# Designing a minibinder for oxidized purine nucleoside triphosphate hydrolase

The target is oxidized purine nucleoside triphosphate hydrolase from Bacteria candidate phyla.

Target sequence: MRQDTLVFLLKPETEEILLAMKKRGFGEGKFNGVGGKVAPGEAIEAGAVREAHEEIGVEIEPMNLEKVAELQFSFQGKPDWSIHCHTFICRTWKGLPRESDEMAPQWFPISGIPYERMWIDDKYWLPLVLEGWKLDARFHFNPDGSEILSKSIVRIE

Starting binder: MLSPEEERELERLGGIFARAMRGEPVTQEEFEAMAANPRFMNEVFDELGFNEFAAFLIKYRRQ

Modelled complex:
Amino acid sequence: MRQDTLVFLLKPETEEILLAMKKRGFGEGKFNGVGGKVAPGEAIEAGAVREAHEEIGVEIEPMNLEKVAELQFSFQGKPDWSIHCHTFICRTWKGLPRESDEMAPQWFPISGIPYERMWIDDKYWLPLVLEGWKLDARFHFNPDGSEILSKSIVRIE
Amino acid sequence: MLSPEEERELERLGGIFARAMRGEPVTQEEFEAMAANPRFMNEVFDELGFNEFAAFLIKYRRQ
């Protein structure tokens, strides 16, 4: 099963979350946390740190990554398209988030997260994580990814 | 194992995908050629991040 990472930066003093807009290519105009595929032989946290640096230029120490969710995505009739996404919150980093050719970071108040401009699953789990849950969630999509056919969300802390 | 014809087709589809990744125009027919090839679609899945892959599927689905 493919392993992915997802990191959300939070400013504790202002209750803001950093979301990055995909500037081009597939998913252009959508907001998300930063992350991506874990490389073969790469530790999960190392992949999360690497992706954050590549996408928005911040430096994160692995010890400052707080695991908050395990997300599993699957597609009807496509067992080879299964993903396990390791989701983290990070409150301590070095550097200022910067725009790159691929991503445009923007701070949002937690109360104003633009779920309509995010992926279809985020509204079901991200609010819970931001309220302090740690969770396992599973989303099973139709073959073209446009519909969630079934989901489960289980609080583990 | 791929035949020479299958390898040439995958190379052609790879060229279309590279243009799409650069934001260059891709026709619906070109997208459908990519989507109709199961081996190529597995390669796209292996190449893209999950959200990018989902967006790829959605952008060109027939409606």
């Amino acid at each position: 099963m493919r392993q992915d990472t997802l990191v959300f930066l939070l400013k504790p003093e202002t209750e803001e979350i950093l979301l990055a807009m995909k500037k081009r290519g597939f998913g252009e105009g959508k907001f998300n946390g930063v992350g991506g595929k874990v490389a073969p032989g790469e530790a999960i946290e190392a992949g999360a740190v690497r992706e954050a640096h590549e996408e928005i230029g911040v430096e994160i120490e692995p010890m400052n990554l707080e695991k908050v969710a395990e997300l599993q995505f699957s597609f009807q009739g496509k067992p080879d398209w299964s993903i396990h996404c390791h989701t983290f919150i990070c409150r301590t980093w070095k550097g200022l988030p910067r725009e790159s050719d691929e991503m445009a970071p923007q701070w949002f108040p937690i109360s104003g997260i633009p779920y309509e401009r995010m992926w279809i699953d985020d509204k079901y789990w991200l609010p819970l994580v931001l309220e302090g849950w740690k969770l396992d969630a599973r989303f099973h999509f139709n073959p073209d990814g446009s519909e969630i056919l079934s989901k489960s969300i289980v609080r583990i802390e | 194992m791929l035949s020479p014809e299958e390898e040439r087709e995958l190379e052609r589809l790879g060229g279309i995908f590279a243009r799409a990744m650069r934001g260059e125009p891709v026709t619906q027919e070109e997208f459908e050629a990519m989507a109709a090839n199961p081996r190529f679609m597995n390669e796209v899945f292996d190449e893209l991040g999950f959200n990018e892959f989902a967006a790829f599927l959605i952008k060109y689905r027939r409606q």

All structures and binding outcomes here are computer predictions, not measurements.

## Binder helices 3 and 4 and their connecting loop

Trial 1 makes the binder replacements F45->Y, N51->E and A54->M, and the modelled interface deteriorates. In helix 3, F45 originally rests against the target's R2, W81 and I83, while N51 in helix 4 meets its W119. The variant cannot be placed reliably, so contacts do not reveal which change hurts.

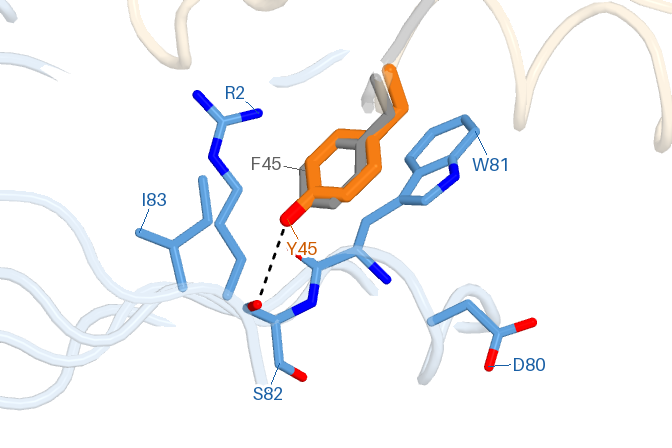
F45->Y near target R2, W81 and I83, with the old side chain gray, the new one orange and target residues blue. Throughout, dashed lines are the polar contacts of just the one model drawn; the text follows the consensus of the predictions, so the two can differ.

Trial 2, G49->I with L57->V, is much less likely to bind, by the model. Loop residue G49 only grazes target R2, whereas L57 in helix 4 lies against target F75, W81 and D144. No dependable pose emerges. Valine may be too short, or the loop may need glycine's flexibility.

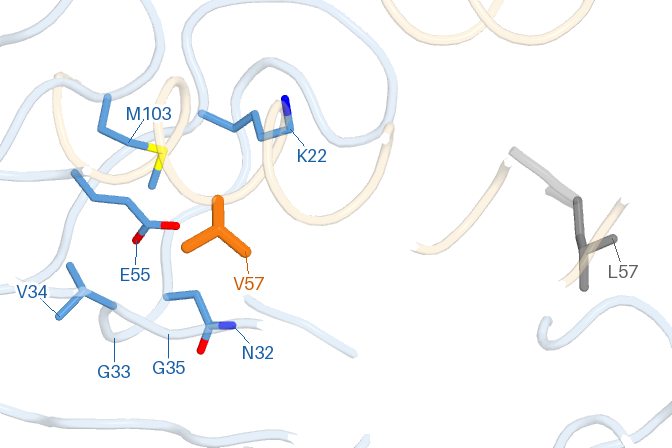
L57->V, with the variant overlaid on the earlier pose and target K22, N32 and M103 drawn.

Trial 3 pairs L48->M with L57->F and is expected to reduce affinity sharply. L48 in the loop originally hydrogen-bonds to target R2 through its backbone, which methionine also has. The bulky ring at 57 is therefore a plausible cause, although the variant's placement is uncertain.

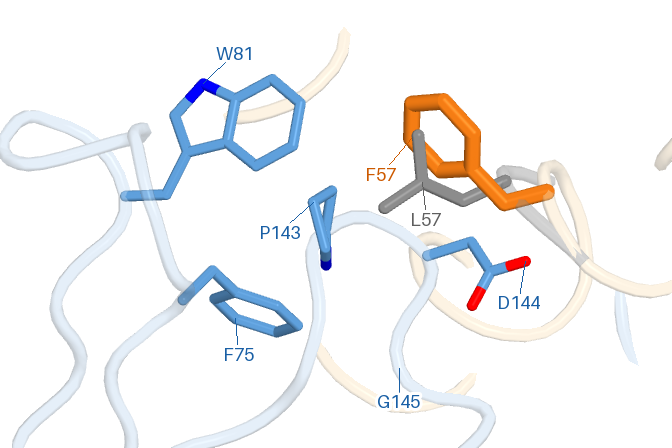
L57->F beside target F75, W81 and D144.

In trial 4, L48->I alone leaves predicted binding about the same. The backbone hydrogen bond to target R2 survives, as suits a contact that does not involve the side chain. The binder keeps L48.

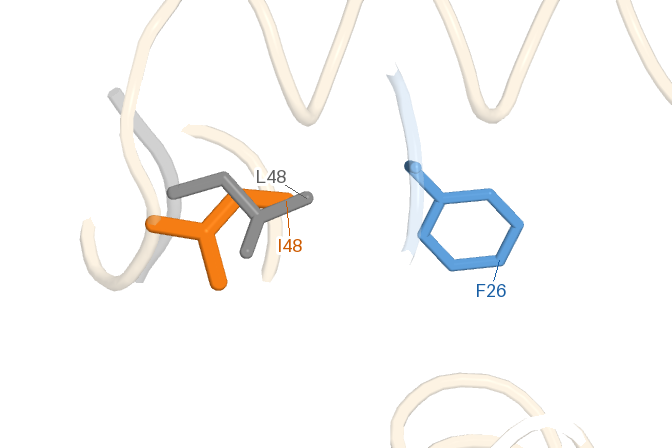
L48->I with target F26.

Trial 5 combines F50->D, E52->I and I58->Q in helix 4, and the model finds binding less likely. F50 normally nestles among target F73, F75, I83 and F141, E52 forms a salt bridge with target K22, and I58 meets target G145 and S146. The new contacts are unresolved, but putting a charge into a hydrophobic cluster and removing an ion pair could both be costly.

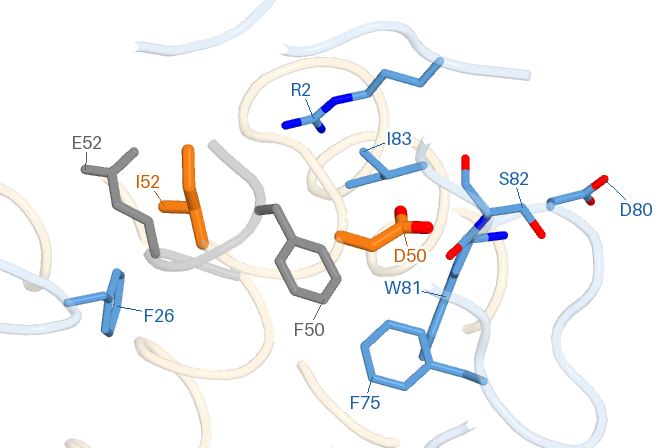
F50->D and E52->I, overlaid on the earlier pose, with target F26, F75, W81 and I83.

With N51->R, E52->F and K59->Y in trial 6, the modelled interface deteriorates. Phenylalanine cannot replace E52's salt bridge, and arginine adds a long, charged side chain where N51 meets target W119. K59 has little contact to lose, only brushing target F26. Without a trustworthy pose, the cause stays open.

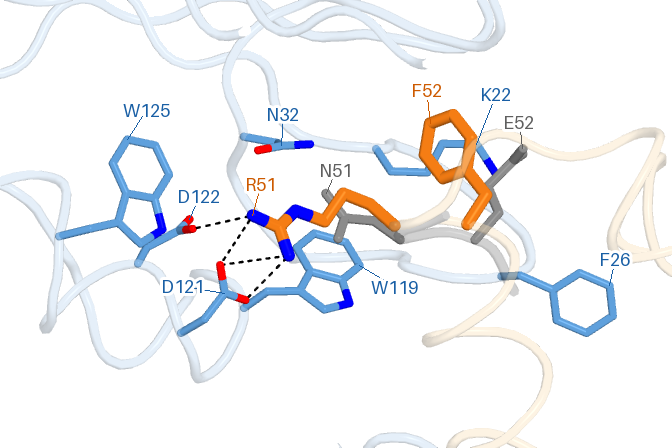
N51->R and E52->F near target K22, F26 and W119.

Trial 7 introduces F45->W and F53->M, and a large drop in affinity is expected. Both original phenylalanines lean on target W81. Enlarging one ring and removing the other may spoil that aromatic packing, though the model settles on no clear arrangement.

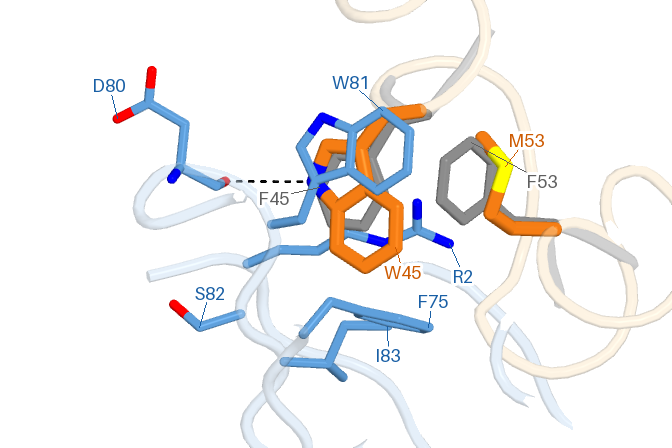
F45->W and F53->M around target R2, F75, W81 and I83.

## Binder helix 4 along target W119 and D144

Trial 8, N51->Y with L57->H, is less likely to bind, by the model. Histidine is more polar than leucine and may fit poorly against target F75 and W81. The variant has no reliable pose, and this trial cannot separate the two replacements.

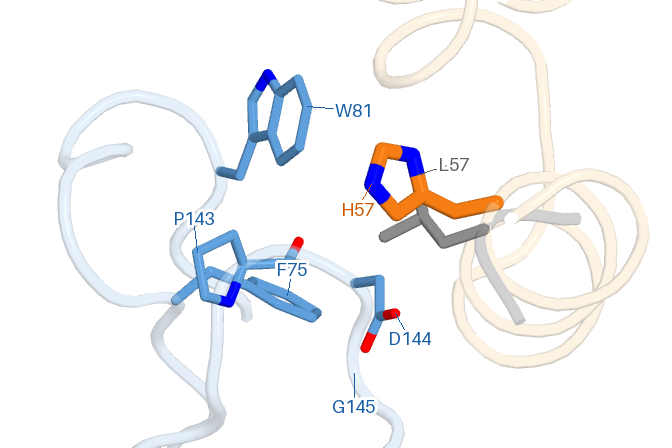
L57->H beside target F75, W81 and D144.

Trial 9 makes R61->Q, with essentially no change in expected affinity. Arginine touches target D144 and S146, while glutamine keeps only D144, suggesting that this contact with S146 matters little. R61 stays.

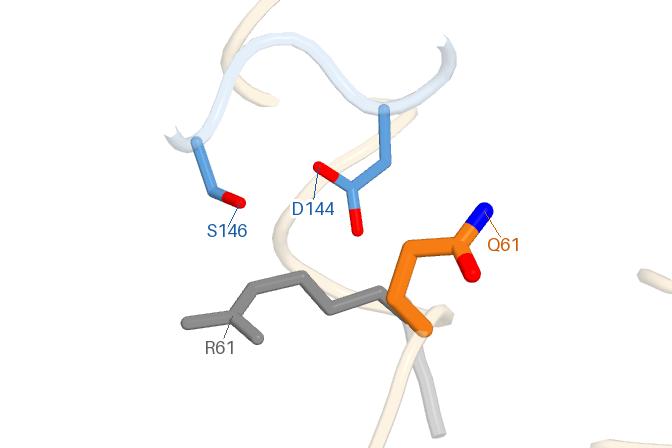
R61->Q with target D144 and S146.

Trial 10 brings together N51->Y, L57->R and I58->E, and the modelled interface holds about level. Y51 gains hydrogen bonds to target D121 and D122. R57 loses leucine's contact with target F75 but bonds to the backbone of target P143, and E58 trades packing on target G145 and S146 for a backbone hydrogen bond with D144. Gains and losses may cancel. The starting binder remains the best design so far.

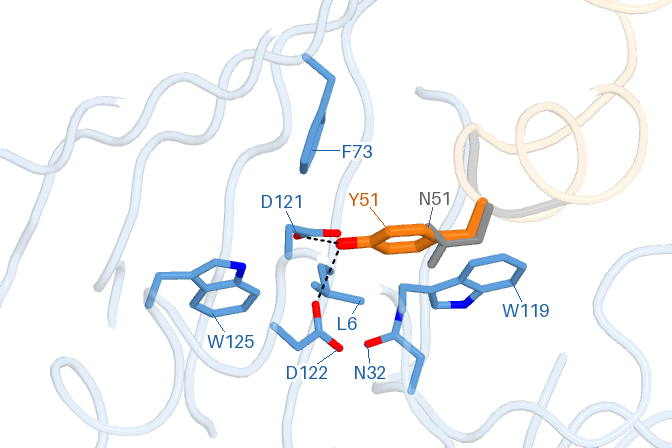
N51->Y among target N32, W119, D121 and D122.

Trial 11 tests N51->Y alone, and it is expected to enhance affinity. Asparagine packs only against target W119. Tyrosine keeps that contact, reaches target N32 and hydrogen-bonds to target D121. A ring tipped with a hydroxyl appears to suit this mixed aromatic and acidic site. Y51 is carried forward, and its effect suggests that the accompanying replacements hold back trials 8 and 10.

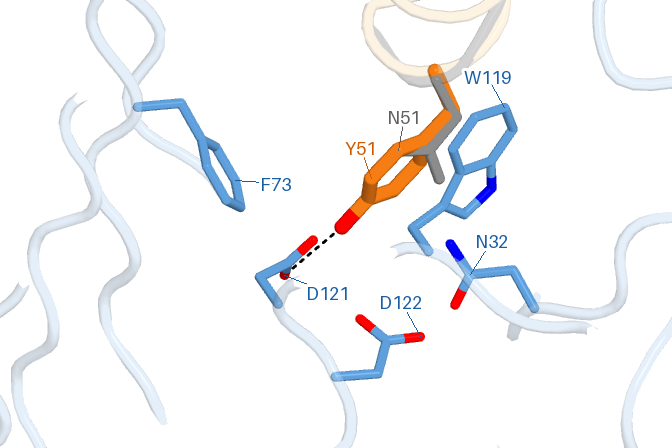
N51->Y with target N32, F73, W119 and D121.

Trial 12 adds P25->K, G49->T and L57->M, and the modelled interface deteriorates badly. Loop positions 25 and 49 have little or no target contact before or after. M57 retains target D144 but leaves F75 and W81, and binder N42 loses a hydrogen bond to target D80. The lost aromatic packing may be responsible, as may a change in loop shape.

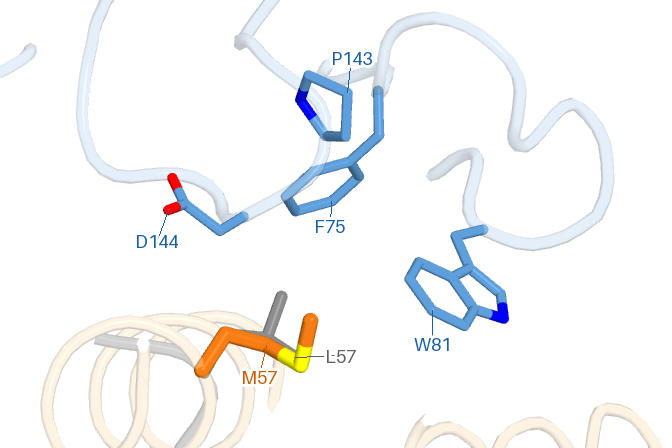
L57->M near target F75, W81 and D144.

## Around target F26 and F75

Trial 13, with M21->N, A55->G and L57->M, is less likely to bind, by the model. In helix 1, N21 still meets target F26, but G55 gives up most of alanine's contact with target F26 and W119. M57 again misses target F75 and W81, hinting that leucine's branched shape fits them better.

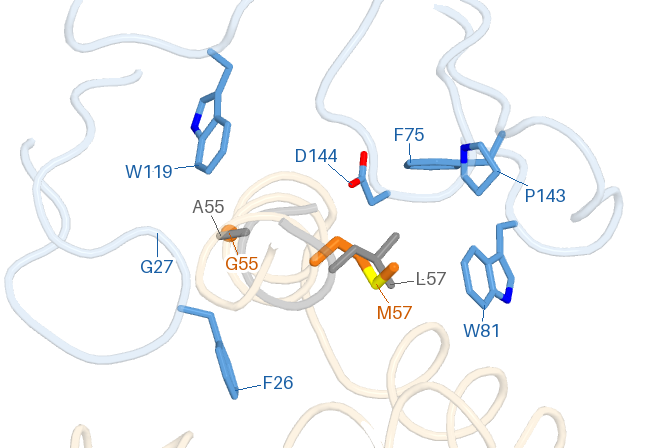
L57->M and A55->G with target F26, F75, W81 and W119.

In trial 14, the replacements are M21->N, A35->F and A54->L, and the modelled interface improves. A54 scarcely reaches the target, whereas leucine contacts its F75, W119, F141 and G145, probably filling an empty hydrophobic space. N21 stays against target F26, now joined by binder F17, A20 and L48, while F35 in helix 2 makes no consistent contact. L54 is the likeliest contributor, but it is not tested alone. All three replacements are kept.

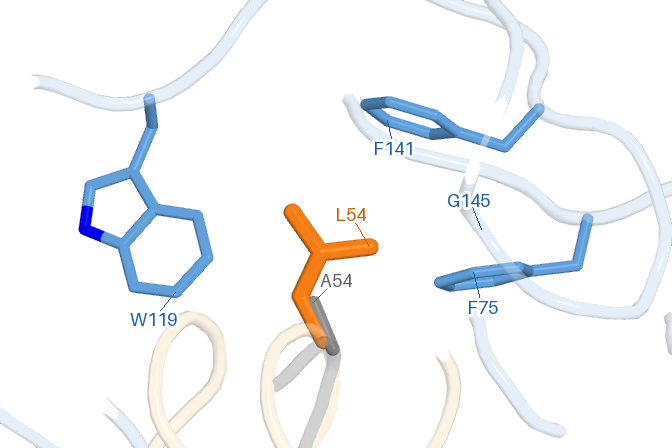
A54->L among target F75, W119, F141 and G145.

Trial 15 applies the reversals Y51->N and L54->A, which are expected to reduce affinity greatly. Both smaller residues still touch target W119, but position 51 loses target N32 and D121, and position 54 loses target F75, F141 and G145. N21 and F35 evidently cannot sustain the gain without this pair, so Y51 and L54 remain.

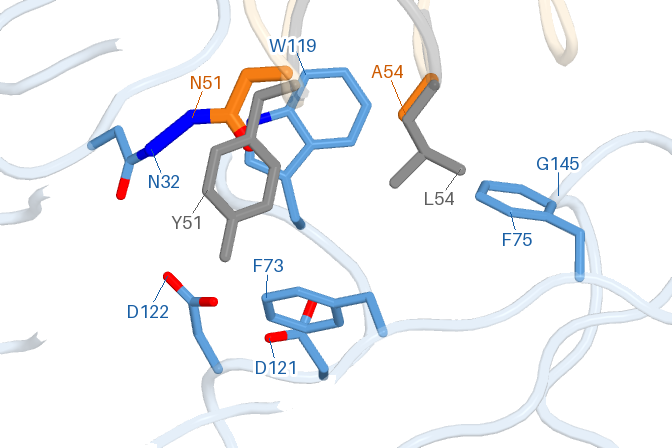
Y51->N and L54->A with target N32, F75, W119 and D121.

## Around target R2 and W119

Trial 16 makes Q28->R, F45->I and A55->G, and the design is more likely to bind, by the model. Position 28 in helix 2 stays out of regular contact. I45 preserves the packing against target R2, W81 and I83, while G55 again sheds contact. Backbone hydrogen bonds from binder positions 45 and 48 to target R2 give way to a hydrogen bond from N42 and a salt bridge from D46, and Y51 gains a bond to target D122. The benefit may come from this rearrangement, with no single replacement clearly responsible. All three enter the best design so far.

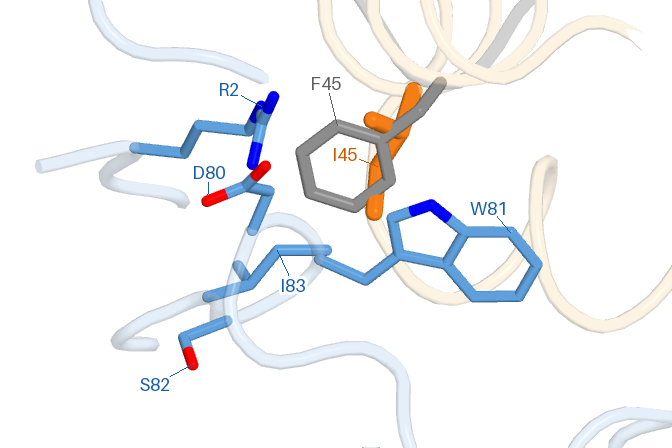
F45->I beside target R2, W81 and I83.

With N21->K and L54->I in trial 17, expected affinity falls steeply. Isoleucine branches closer to the backbone than leucine and may fit poorly between target F75 and W119, while lysine brings a charge to the position facing target F26. The pose is too uncertain to distinguish these explanations.

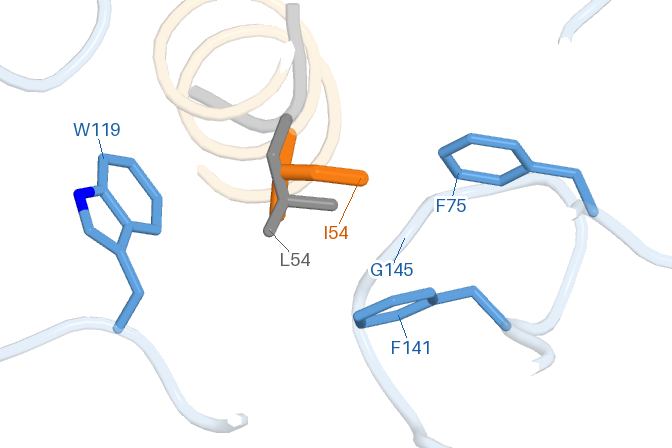
L54->I, overlaid on the earlier pose, with target F75, W119 and F141.

Trial 18 combines D46->R and I58->E, and the modelled interface improves. R46 gives up the salt bridge to target R2 but keeps a backbone hydrogen bond to target K37. E58 leaves target G145 to pair with its K30 and lie against W119. Binder N21 and R61 also gain hydrogen bonds to the target backbone, at F26 and D144 respectively. These polar gains may outweigh the losses, which include I45 on target I83 and L54 on target F141. Both replacements are kept.

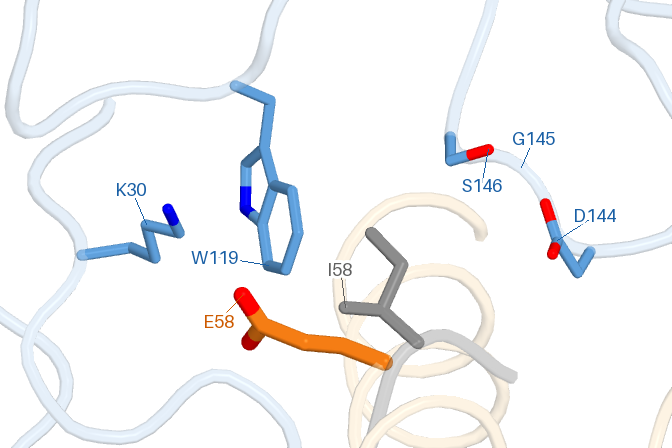
I58->E with target K30, W119 and G145.

## The interface as a whole

The design from trial 18 is the best overall, with a confidently modelled interface and far better predicted binding than the start. It carries M21->N, Q28->R, A35->F, F45->I, D46->R, N51->Y, A54->L, A55->G and I58->E.

Final binder: MLSPEEERELERLGGIFARANRGEPVTREEFEAMFANPRFMNEVIRELGFYEFLGFLEKYRRQ

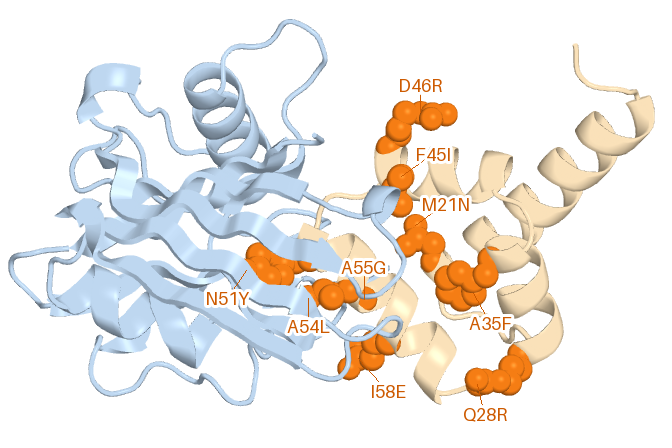
The final complex, with the target pale blue, the binder pale orange and side chains that differ from the start as orange spheres.

The predictions favor a binder whose helix 4 presents a hydrophobic face to the target's aromatic residues. F50 sits among target F73, F75, I83 and F141, F53 and L57 cover target F75 and W81, and L54 spans target F75 and W119. At 51 they favor tyrosine, the only replacement that helps when tested alone, which combines ring packing with hydrogen bonds to target D121 and D122.

Around this core, the favored design has glutamates at 52 and 58 opposite target K22 and K30, a moderately sized hydrophobic residue at 45, and helix 1 resting on target F26. Positions 48 and 61 tolerate isoleucine and glutamine respectively, while glycine at 55 appears in both better and worse variants.

The predictions disfavor variants that put a charge at 50, remove the acid at 52, enlarge the ring at 45, replace G49, or exchange leucine at 54 or 57 even for another hydrophobic residue. Each of those changes comes with other replacements, so they are cautions rather than isolated effects.